# Side-chain replacements in a minibinder against a Triparma Fe2OG dioxygenase domain protein

The binder covers a mixed surface of helices, strands and loops, where aromatic and aliphatic side chains lie among acidic ones. This surface belongs to an Fe2OG dioxygenase domain-containing protein from Triparma, and the sequence shown may be just one domain of it. All structures and binding effects here are computed predictions, not experimental observations.

Target sequence: MSALAARMIDEDAVLIAKGVVRHQVFDPSEYSKGAASSNPASPGPITSFLPSLGLLSIKEVSPFNQSLEDNEYAYYKNLLEDKDTPEMKKFITQVLSSCTPLLLEHFVNSIDEIKLDDVFCISYNSSQHDSRCAKHQDPSDITVNICLERTEDLGGSQIMFHGTKQLKSSTSSSTPSTPSTPSTPTEEEVFLVDTRLGCCTIHYGAHPHETSVLTSGERTNIVLTFVYADQNKSGADRTCYAY

Starting binder, 94 residues: MSEMTPERADRVIAALEELIALLKEAKIPNSNLVIARFKHIKRLLKERKENPDDVSKVAKLLSSANMRSKINFVRSLPDLPQERVEELVAILEG

A model of the two together, with the target as the first chain:
Amino acid sequence: MSALAARMIDEDAVLIAKGVVRHQVFDPSEYSKGAASSNPASPGPITSFLPSLGLLSIKEVSPFNQSLEDNEYAYYKNLLEDKDTPEMKKFITQVLSSCTPLLLEHFVNSIDEIKLDDVFCISYNSSQHDSRCAKHQDPSDITVNICLERTEDLGGSQIMFHGTKQLKSSTSSSTPSTPSTPSTPTEEEVFLVDTRLGCCTIHYGAHPHETSVLTSGERTNIVLTFVYADQNKSGADRTCYAY
Amino acid sequence: MSEMTPERADRVIAALEELIALLKEAKIPNSNLVIARFKHIKRLLKERKENPDDVSKVAKLLSSANMRSKINFVRSLPDLPQERVEELVAILEG
């Protein structure tokens, strides 16, 4: 086992203890093979091209860059509009299939407890007027945030989480004898999560976080948000969208 | 809640346009995603308001937790004209 792989496994356990699951949804090597074989059809909705990956090639994702009207926010429009297309259904199904074991282990007792609320892309590059996302909570009960594309020269744009959130898996009966941290100390700790191409974070929407300024390169993430089906359990509409 | 007629859709579109303009003028932090959501719903309404089945799906987006969170954010902004914001939100909420 490489020292890098061993270090990442240890880091994932630490992240889970702090409330963040990091997961490789798509293999980067399959990304390259798919990109080389993809059809250069007209730009449009995100299209999955490999059965094992269900992803658009990096070159096809690049058209999420702007136009004055739709491309300023095309990541949002294209994904939501096309959620019922065969390609987008396949993509969403593959993401859910990959993430379901982790959702069941760390977040819910049954997948039927949550429903998909939103799907959108967001892109950042260094020429944008505002290339950071200030501290916020997501308008969701659970968020899956996937790094769909990033350039090799990407600098900054790291996800910074504030405080810890206790996951379902962390509430087992083996509670440490140390005093519980009061909910207010979540503002005392900040930790970084670095994600790679095809990697996601899974976290509660109420977990405060931000991204640092993007200093070079560009990235595109696809975000899936979920709300509890029981509206009395959901806090998604009461999260703090900006501090 | 209330039926999404083409006339109501036009009122919601106009309210979304004015909210977008208010957010851009005030240069509110993190407003880009709120603006993106408002623009997305506006576009869907423009495209679908004449088809009752399609437009009912857009009406559900207006009632979603995501949309309510963005509405609450806009209502909390002291830099926006509060009375006007409440009038616009009332149009969105029907």

Every replacement is in the binder. Each candidate is built from and compared with the parent, the best design up to that point.

## 1. N30V + E47R

Predicted affinity falls. Loop residue N30 rests against target A134 in the parent, while E47 in helix 2 has no steady partner. The candidate cannot be placed reliably on the target, so the lost amide and the reversed charge cannot be judged separately. The starting design remains the parent.

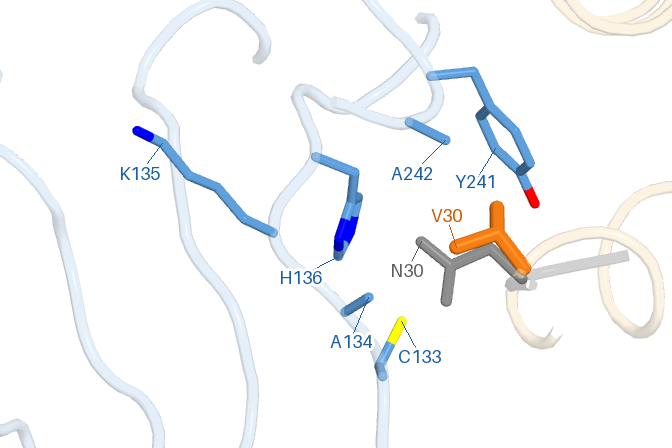
N30V laid onto the parent's pose near target A134 and Y241, with the old side chain gray, the new one orange and target residues blue. In every panel, a dashed line is a polar contact in that particular model; the discussion ignores those that don't recur across predictions.

## 2. R43W + N66V

The modelled interface deteriorates, and the pair is dropped. R43 in helix 2 makes no lasting contact, but N66 in helix 4 hydrogen-bonds to target D118 and packs against P139. Valine cannot form that bond, which may explain the uncertain docking, although the tryptophan could contribute.

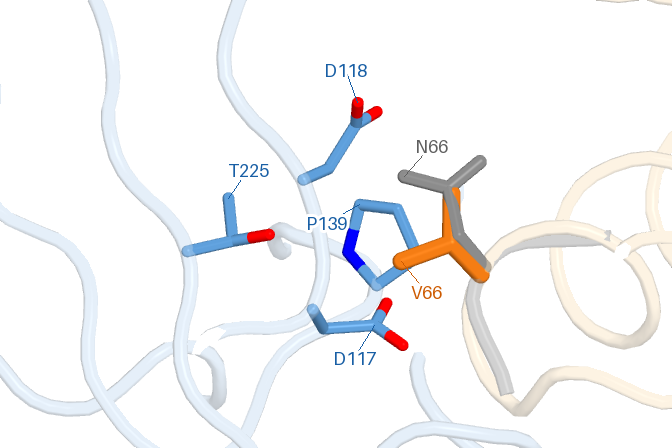
N66V superimposed on the parent's pose beside target D117, D118 and P139.

## 3. E47D + N66E

Predicted affinity decreases, so the parent stays. E47D shortens a side chain with no steady contact, whereas N66E brings negative charge toward target D117 and D118. Repulsion is a plausible reason that no dependable binding mode emerges.

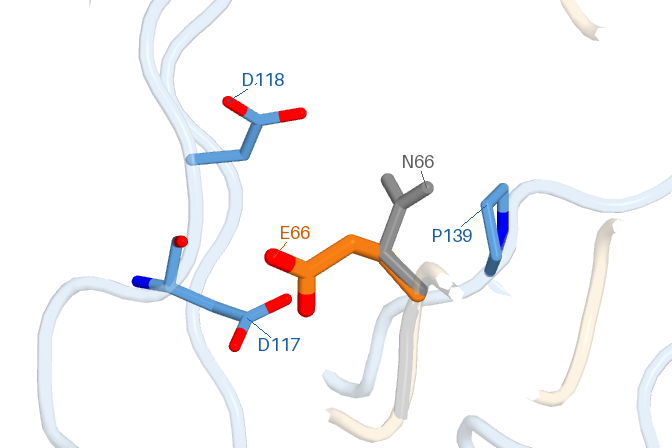
N66E overlaid on the parent's pose near target D117, D118 and P139.

## 4. S64A + N66Y

This pair lowers predicted affinity and is set aside. S64, in the loop before helix 4, only grazes target D117. Tyrosine at 66 can donate a hydrogen bond but may be too bulky to take asparagine's place beside D118; the complex is too uncertain to tell.

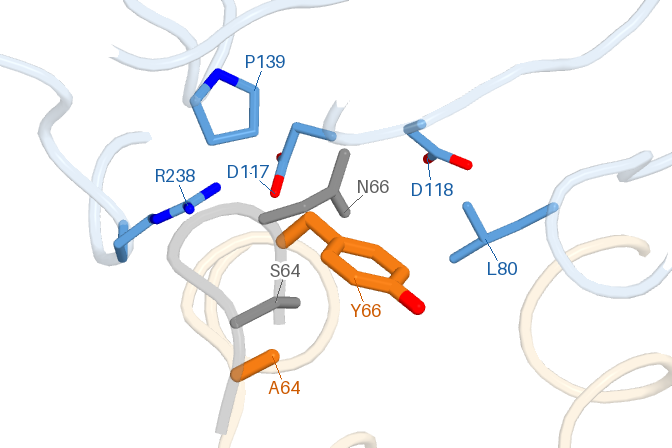
S64A + N66Y with target L80, D117, D118 and P139.

## 5. R37L + L44Y

Predicted affinity falls, leaving the parent unchanged. In helix 2, R37 packs against and hydrogen-bonds to target Y76 and forms a salt bridge with D118, while L44 brushes E81. Leucine can make neither polar interaction, a possible cause of the poorly defined complex, though Y44 is not ruled out.

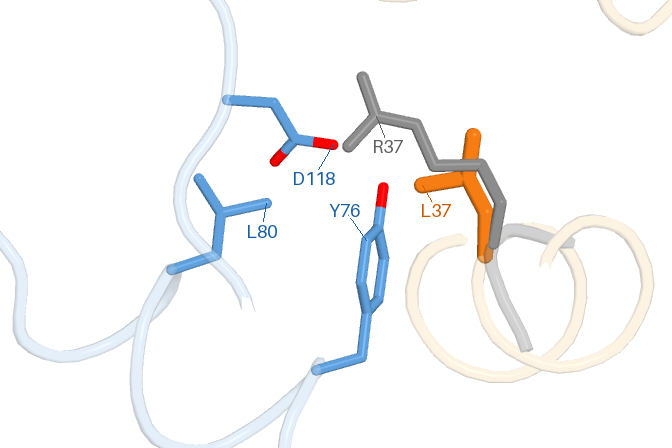
R37L laid onto the parent's pose near target Y76, L80 and D118.

## 6. K60E

Predicted affinity rises, and this candidate becomes the parent. K60 in helix 3 has no steady partner, whereas E60 forms a salt bridge with target K83. Exchanging like charges for opposite ones probably accounts for the gain. The binder also shifts: its A36 meets target F64, while its R37 and H40 stop packing against Y76.

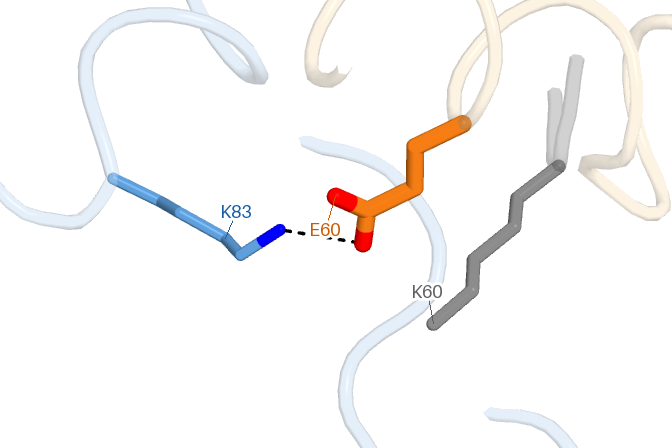
K60E beside target K83.

## 7. N66D

Predicted affinity drops sharply, and N66 is retained. Aspartate has nearly the shape of asparagine, but replaces the amide that bonds to target D118 with a carboxylate. The binder no longer docks convincingly. With size almost unchanged, the likely causes are the lost hydrogen-bond donor and repulsion from the target's aspartates.

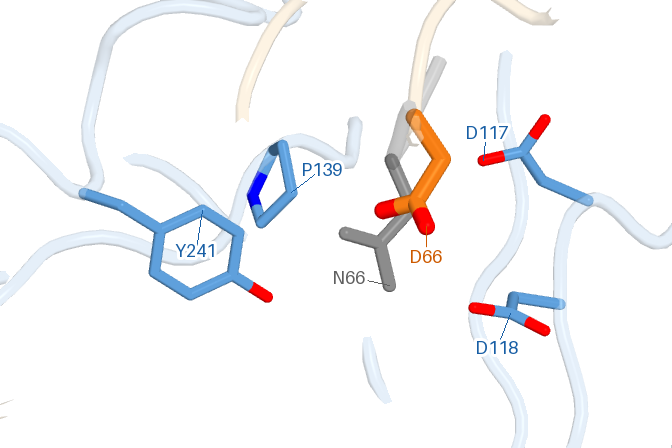
N66D near target D117, D118, P139 and Y241.

## 8. R37L + N72V

The modelled interface deteriorates, and the pair is not kept. L37 packs against target Y76 but gives up arginine's hydrogen bond to it and the salt bridge to D118. In helix 4, V72 touches target T239, whereas N72 bonds to the D237 backbone. The binder moves and loses the bridge from E60 to target K83, and the new nonpolar contacts apparently do not compensate.

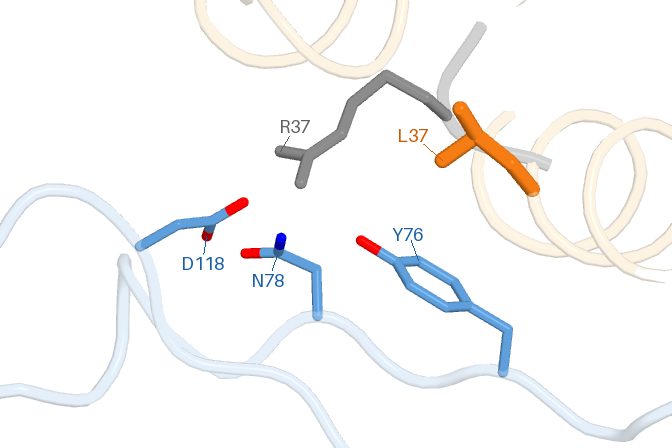
R37L with target Y76, N78 and D118.

## 9. L61M + N72F

Predicted affinity decreases, and the parent stands. L61 in helix 3 lies against target L80, and N72 bonds to the D237 backbone. Methionine stays hydrophobic, but phenylalanine cannot supply that bond. With no trustworthy placement for the candidate, either replacement could be responsible.

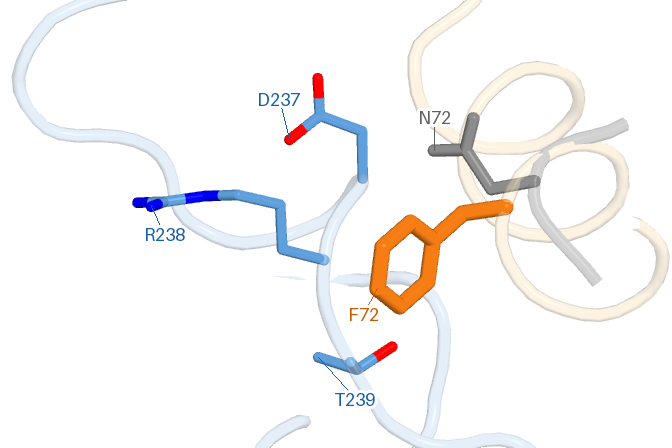
N72F beside target D237, R238 and T239.

## 10. S64D

Predicted affinity falls steeply, and the replacement is discarded. The serine makes only glancing contact with target D117, yet aspartate leaves the complex unresolved. A carboxylate probably suits neither the acidic D117 nor the nonpolar L80 nearby.

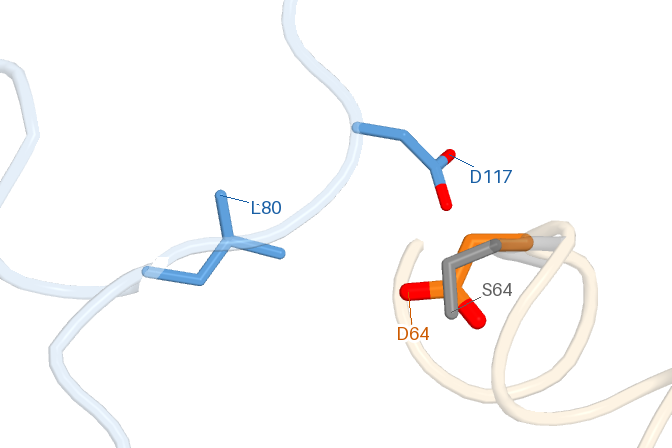
S64D superimposed on the parent's pose near target L80 and D117.

## 11. S64Y + R68Y

The modelled interface deteriorates greatly, so neither replacement survives. R68 in helix 4 packs against target D237 and forms a salt bridge that tyrosine cannot reproduce. A ring at 64 may also crowd the space beside D117, but the docking is too uncertain to separate these effects.

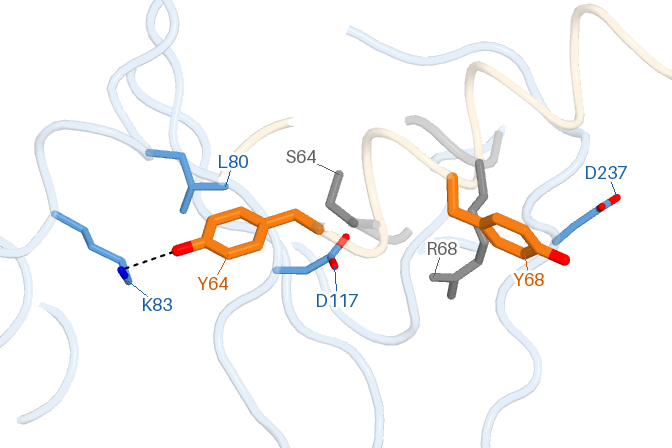
S64Y + R68Y with target L80, K83, D117 and D237.

## 12. S64I + M67F

Predicted affinity increases greatly, making this candidate the parent. Where serine only skims target D117, I64 packs against L80 and D118. Binder N66 gains a backbone hydrogen bond to D117 and packing with D118, and binder K70 reaches target Y243. Position 67 in helix 4 has no steady target contact before or after. Isoleucine plausibly fills underused space, but phenylalanine may help indirectly, and the gain belongs to the pair.

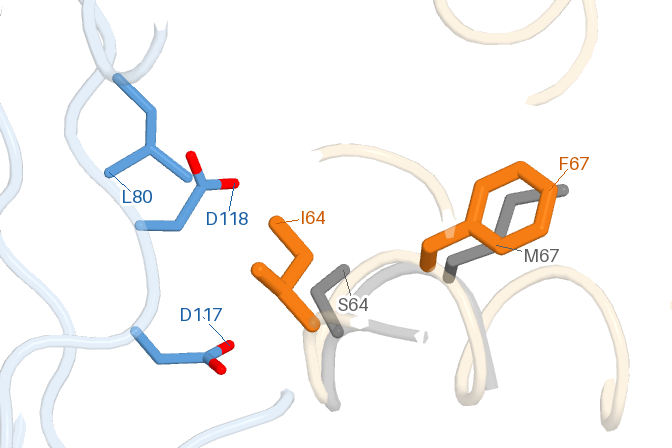
S64I + M67F with target L80, D117 and D118.

## 13. L61M + S69R

There is a large fall in predicted affinity, and the pair is dropped. S69 in helix 4 hydrogen-bonds to the backbone of target R238 and C240. R69 trades those bonds for salt bridges with D117 and D237, while M61 contacts N78 in place of L80. The binder shifts, and its E60 separates from target K83. Added charge pairing seems not to repay the loss of a close fit.

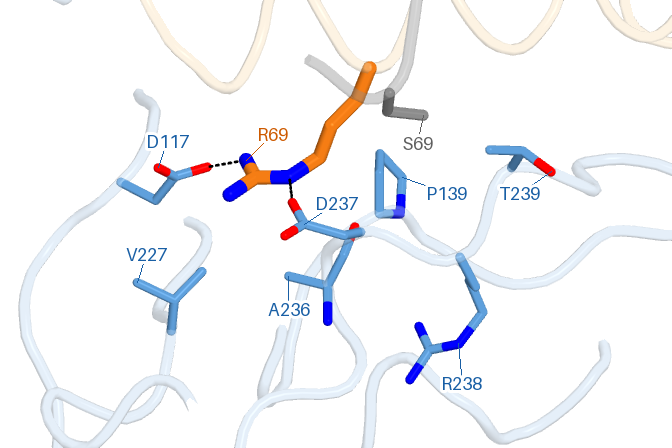
S69R among target D117, P139, D237 and R238.

## 14. V12I + R43Q

The modelled interface improves, and this candidate is the new parent. Neither position 12 in helix 1 nor position 43 in helix 2 contacts the target steadily, before or after. Elsewhere, binder L33, H40 and K57 gain packing with target F64, P63 and E81, respectively. Losses include the salt bridge from binder R37 to D118 and the backbone bond from binder N66 to D117. The contacts do not clearly explain the gain.

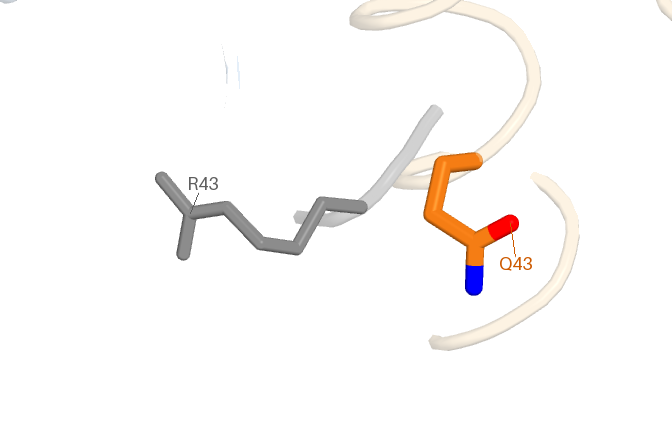
R43Q, with no target residue close enough to be drawn.

## 15. E60Y + K70I

Predicted affinity decreases markedly, and the parent is kept. Y60 still packs against target L80 but loses the salt bridge to K83. K70 in helix 4 hydrogen-bonds to the backbone of target C240 and A242, whereas I70 retains only packing with Y241. The binder shifts, drawing its L33 away from target F64 and Y73. Losing polar anchors on separate helices probably underlies the result.

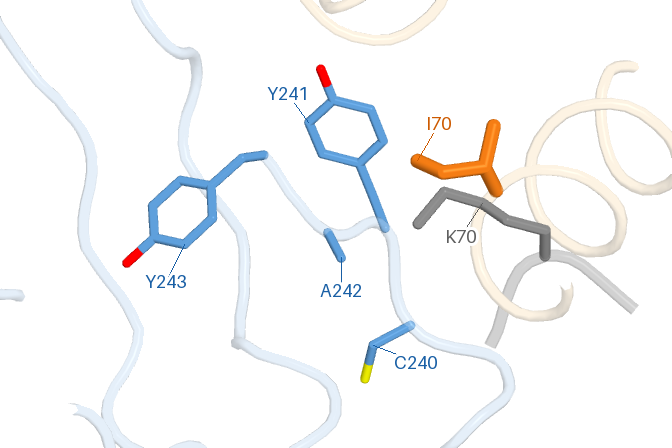
K70I beside target C240, Y241, A242 and Y243.

## 16. I64L

Predicted affinity falls, so isoleucine stays. Both isomers pack against target L80, D117 and D118. With leucine, binder R37 gains contacts, but binder E60 loses packing with L80 and binder S69 loses its backbone bond to C240. Isoleucine's branching near the main chain may hold this loop in a better position, though the local contacts do not settle the question.

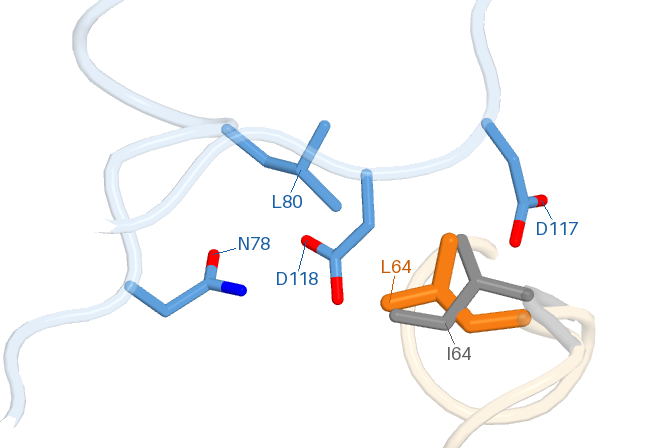
I64L with target N78, L80, D117 and D118.

## 17. R37M + A65S

The modelled interface deteriorates substantially, and the pair is rejected. M37 only grazes target Y76, to which arginine hydrogen-bonds. In helix 4, S65 preserves alanine's backbone bond to target D117 and packing with A236, and adds a hydrogen bond to D237. The binder nevertheless shifts, and its N32 and L33 lose contacts with target Y73 and F64, respectively. The missing arginine is a likely contributor, but is not tested alone.

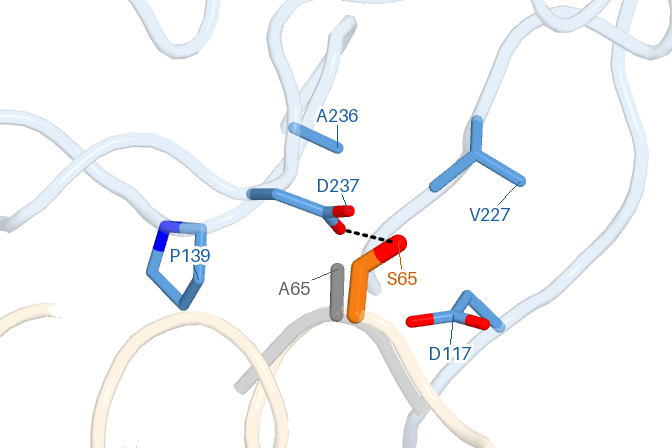
A65S near target D117, A236 and D237.

## 18. A36Q + E60K

Predicted affinity falls sharply, and the parent is unchanged. A36 in helix 2 fits against target F64 and L68, where a longer, polar glutamine may lack room. K60 removes the salt bridge to target K83, reversing the favorable replacement of candidate 6. Both could contribute to the absence of a stable modelled placement.

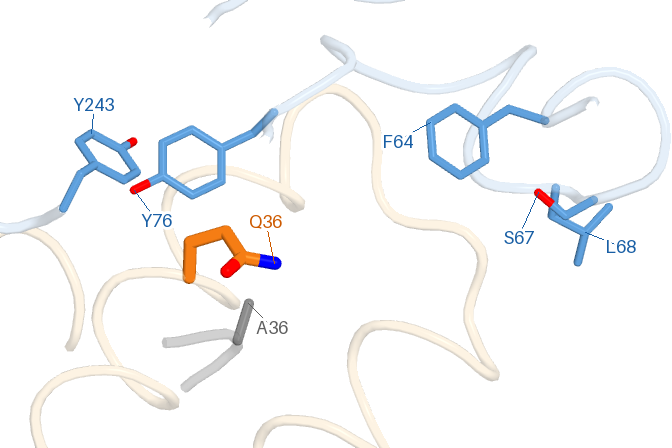
A36Q among target F64, S67, L68 and Y76.

## The resulting design

Candidate 14 is the best overall, carrying V12I + R43Q + K60E + S64I + M67F. Its interface is modelled with confidence, and its predicted affinity is far higher than that of the starting design.

Final binder: MSEMTPERADRIIAALEELIALLKEAKIPNSNLVIARFKHIKQLLKERKENPDDVSKVAELLSIANFRSKINFVRSLPDLPQERVEELVAILEG

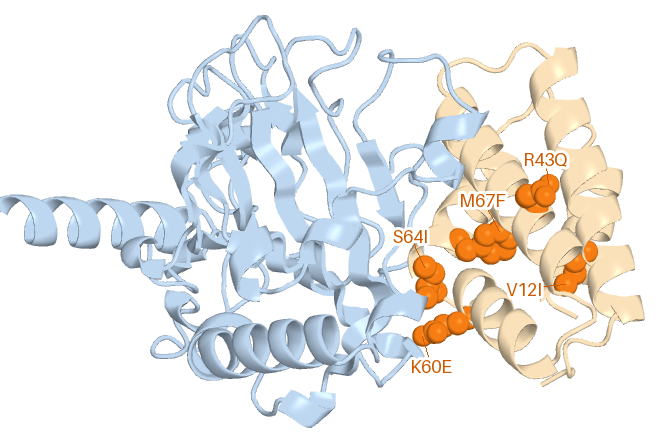
The final complex, with the target pale blue, the binder pale orange and side chains that differ from the start as orange spheres.

## What the predictions favor on this target

Binder helix 2 presents nonpolar L33 and small A36 to the patch around target F64 and L68, while N32 and R37 hydrogen-bond to target Y73 and Y76. Every candidate that replaces R37 with a nonpolar residue fares worse, though each carries a second replacement.

Around target L80, the predictions favor an acid at binder position 60 to pair with K83, leucine at 61, and isoleucine over leucine at 64. I64 enters the design together with F67, whose separate role is unknown.

Helix 4 relies largely on polar groups. Its N66, S69, K70 and N72 hydrogen-bond to the backbone of the target loop running from D237 to Y243, and R68 pairs with D237. Small residues at 65 and 69 sit against target A236 and P139, and binder F73 packs against T239 and Y241.

The clearest feature to avoid is negative charge at binder position 64 or 66, near target D117 and D118. The predictions also disfavor candidates that trade hydrogen-bonding or ion-paired anchors for nonpolar bulk, or that add a polar contact while displacing the binder from its existing fit.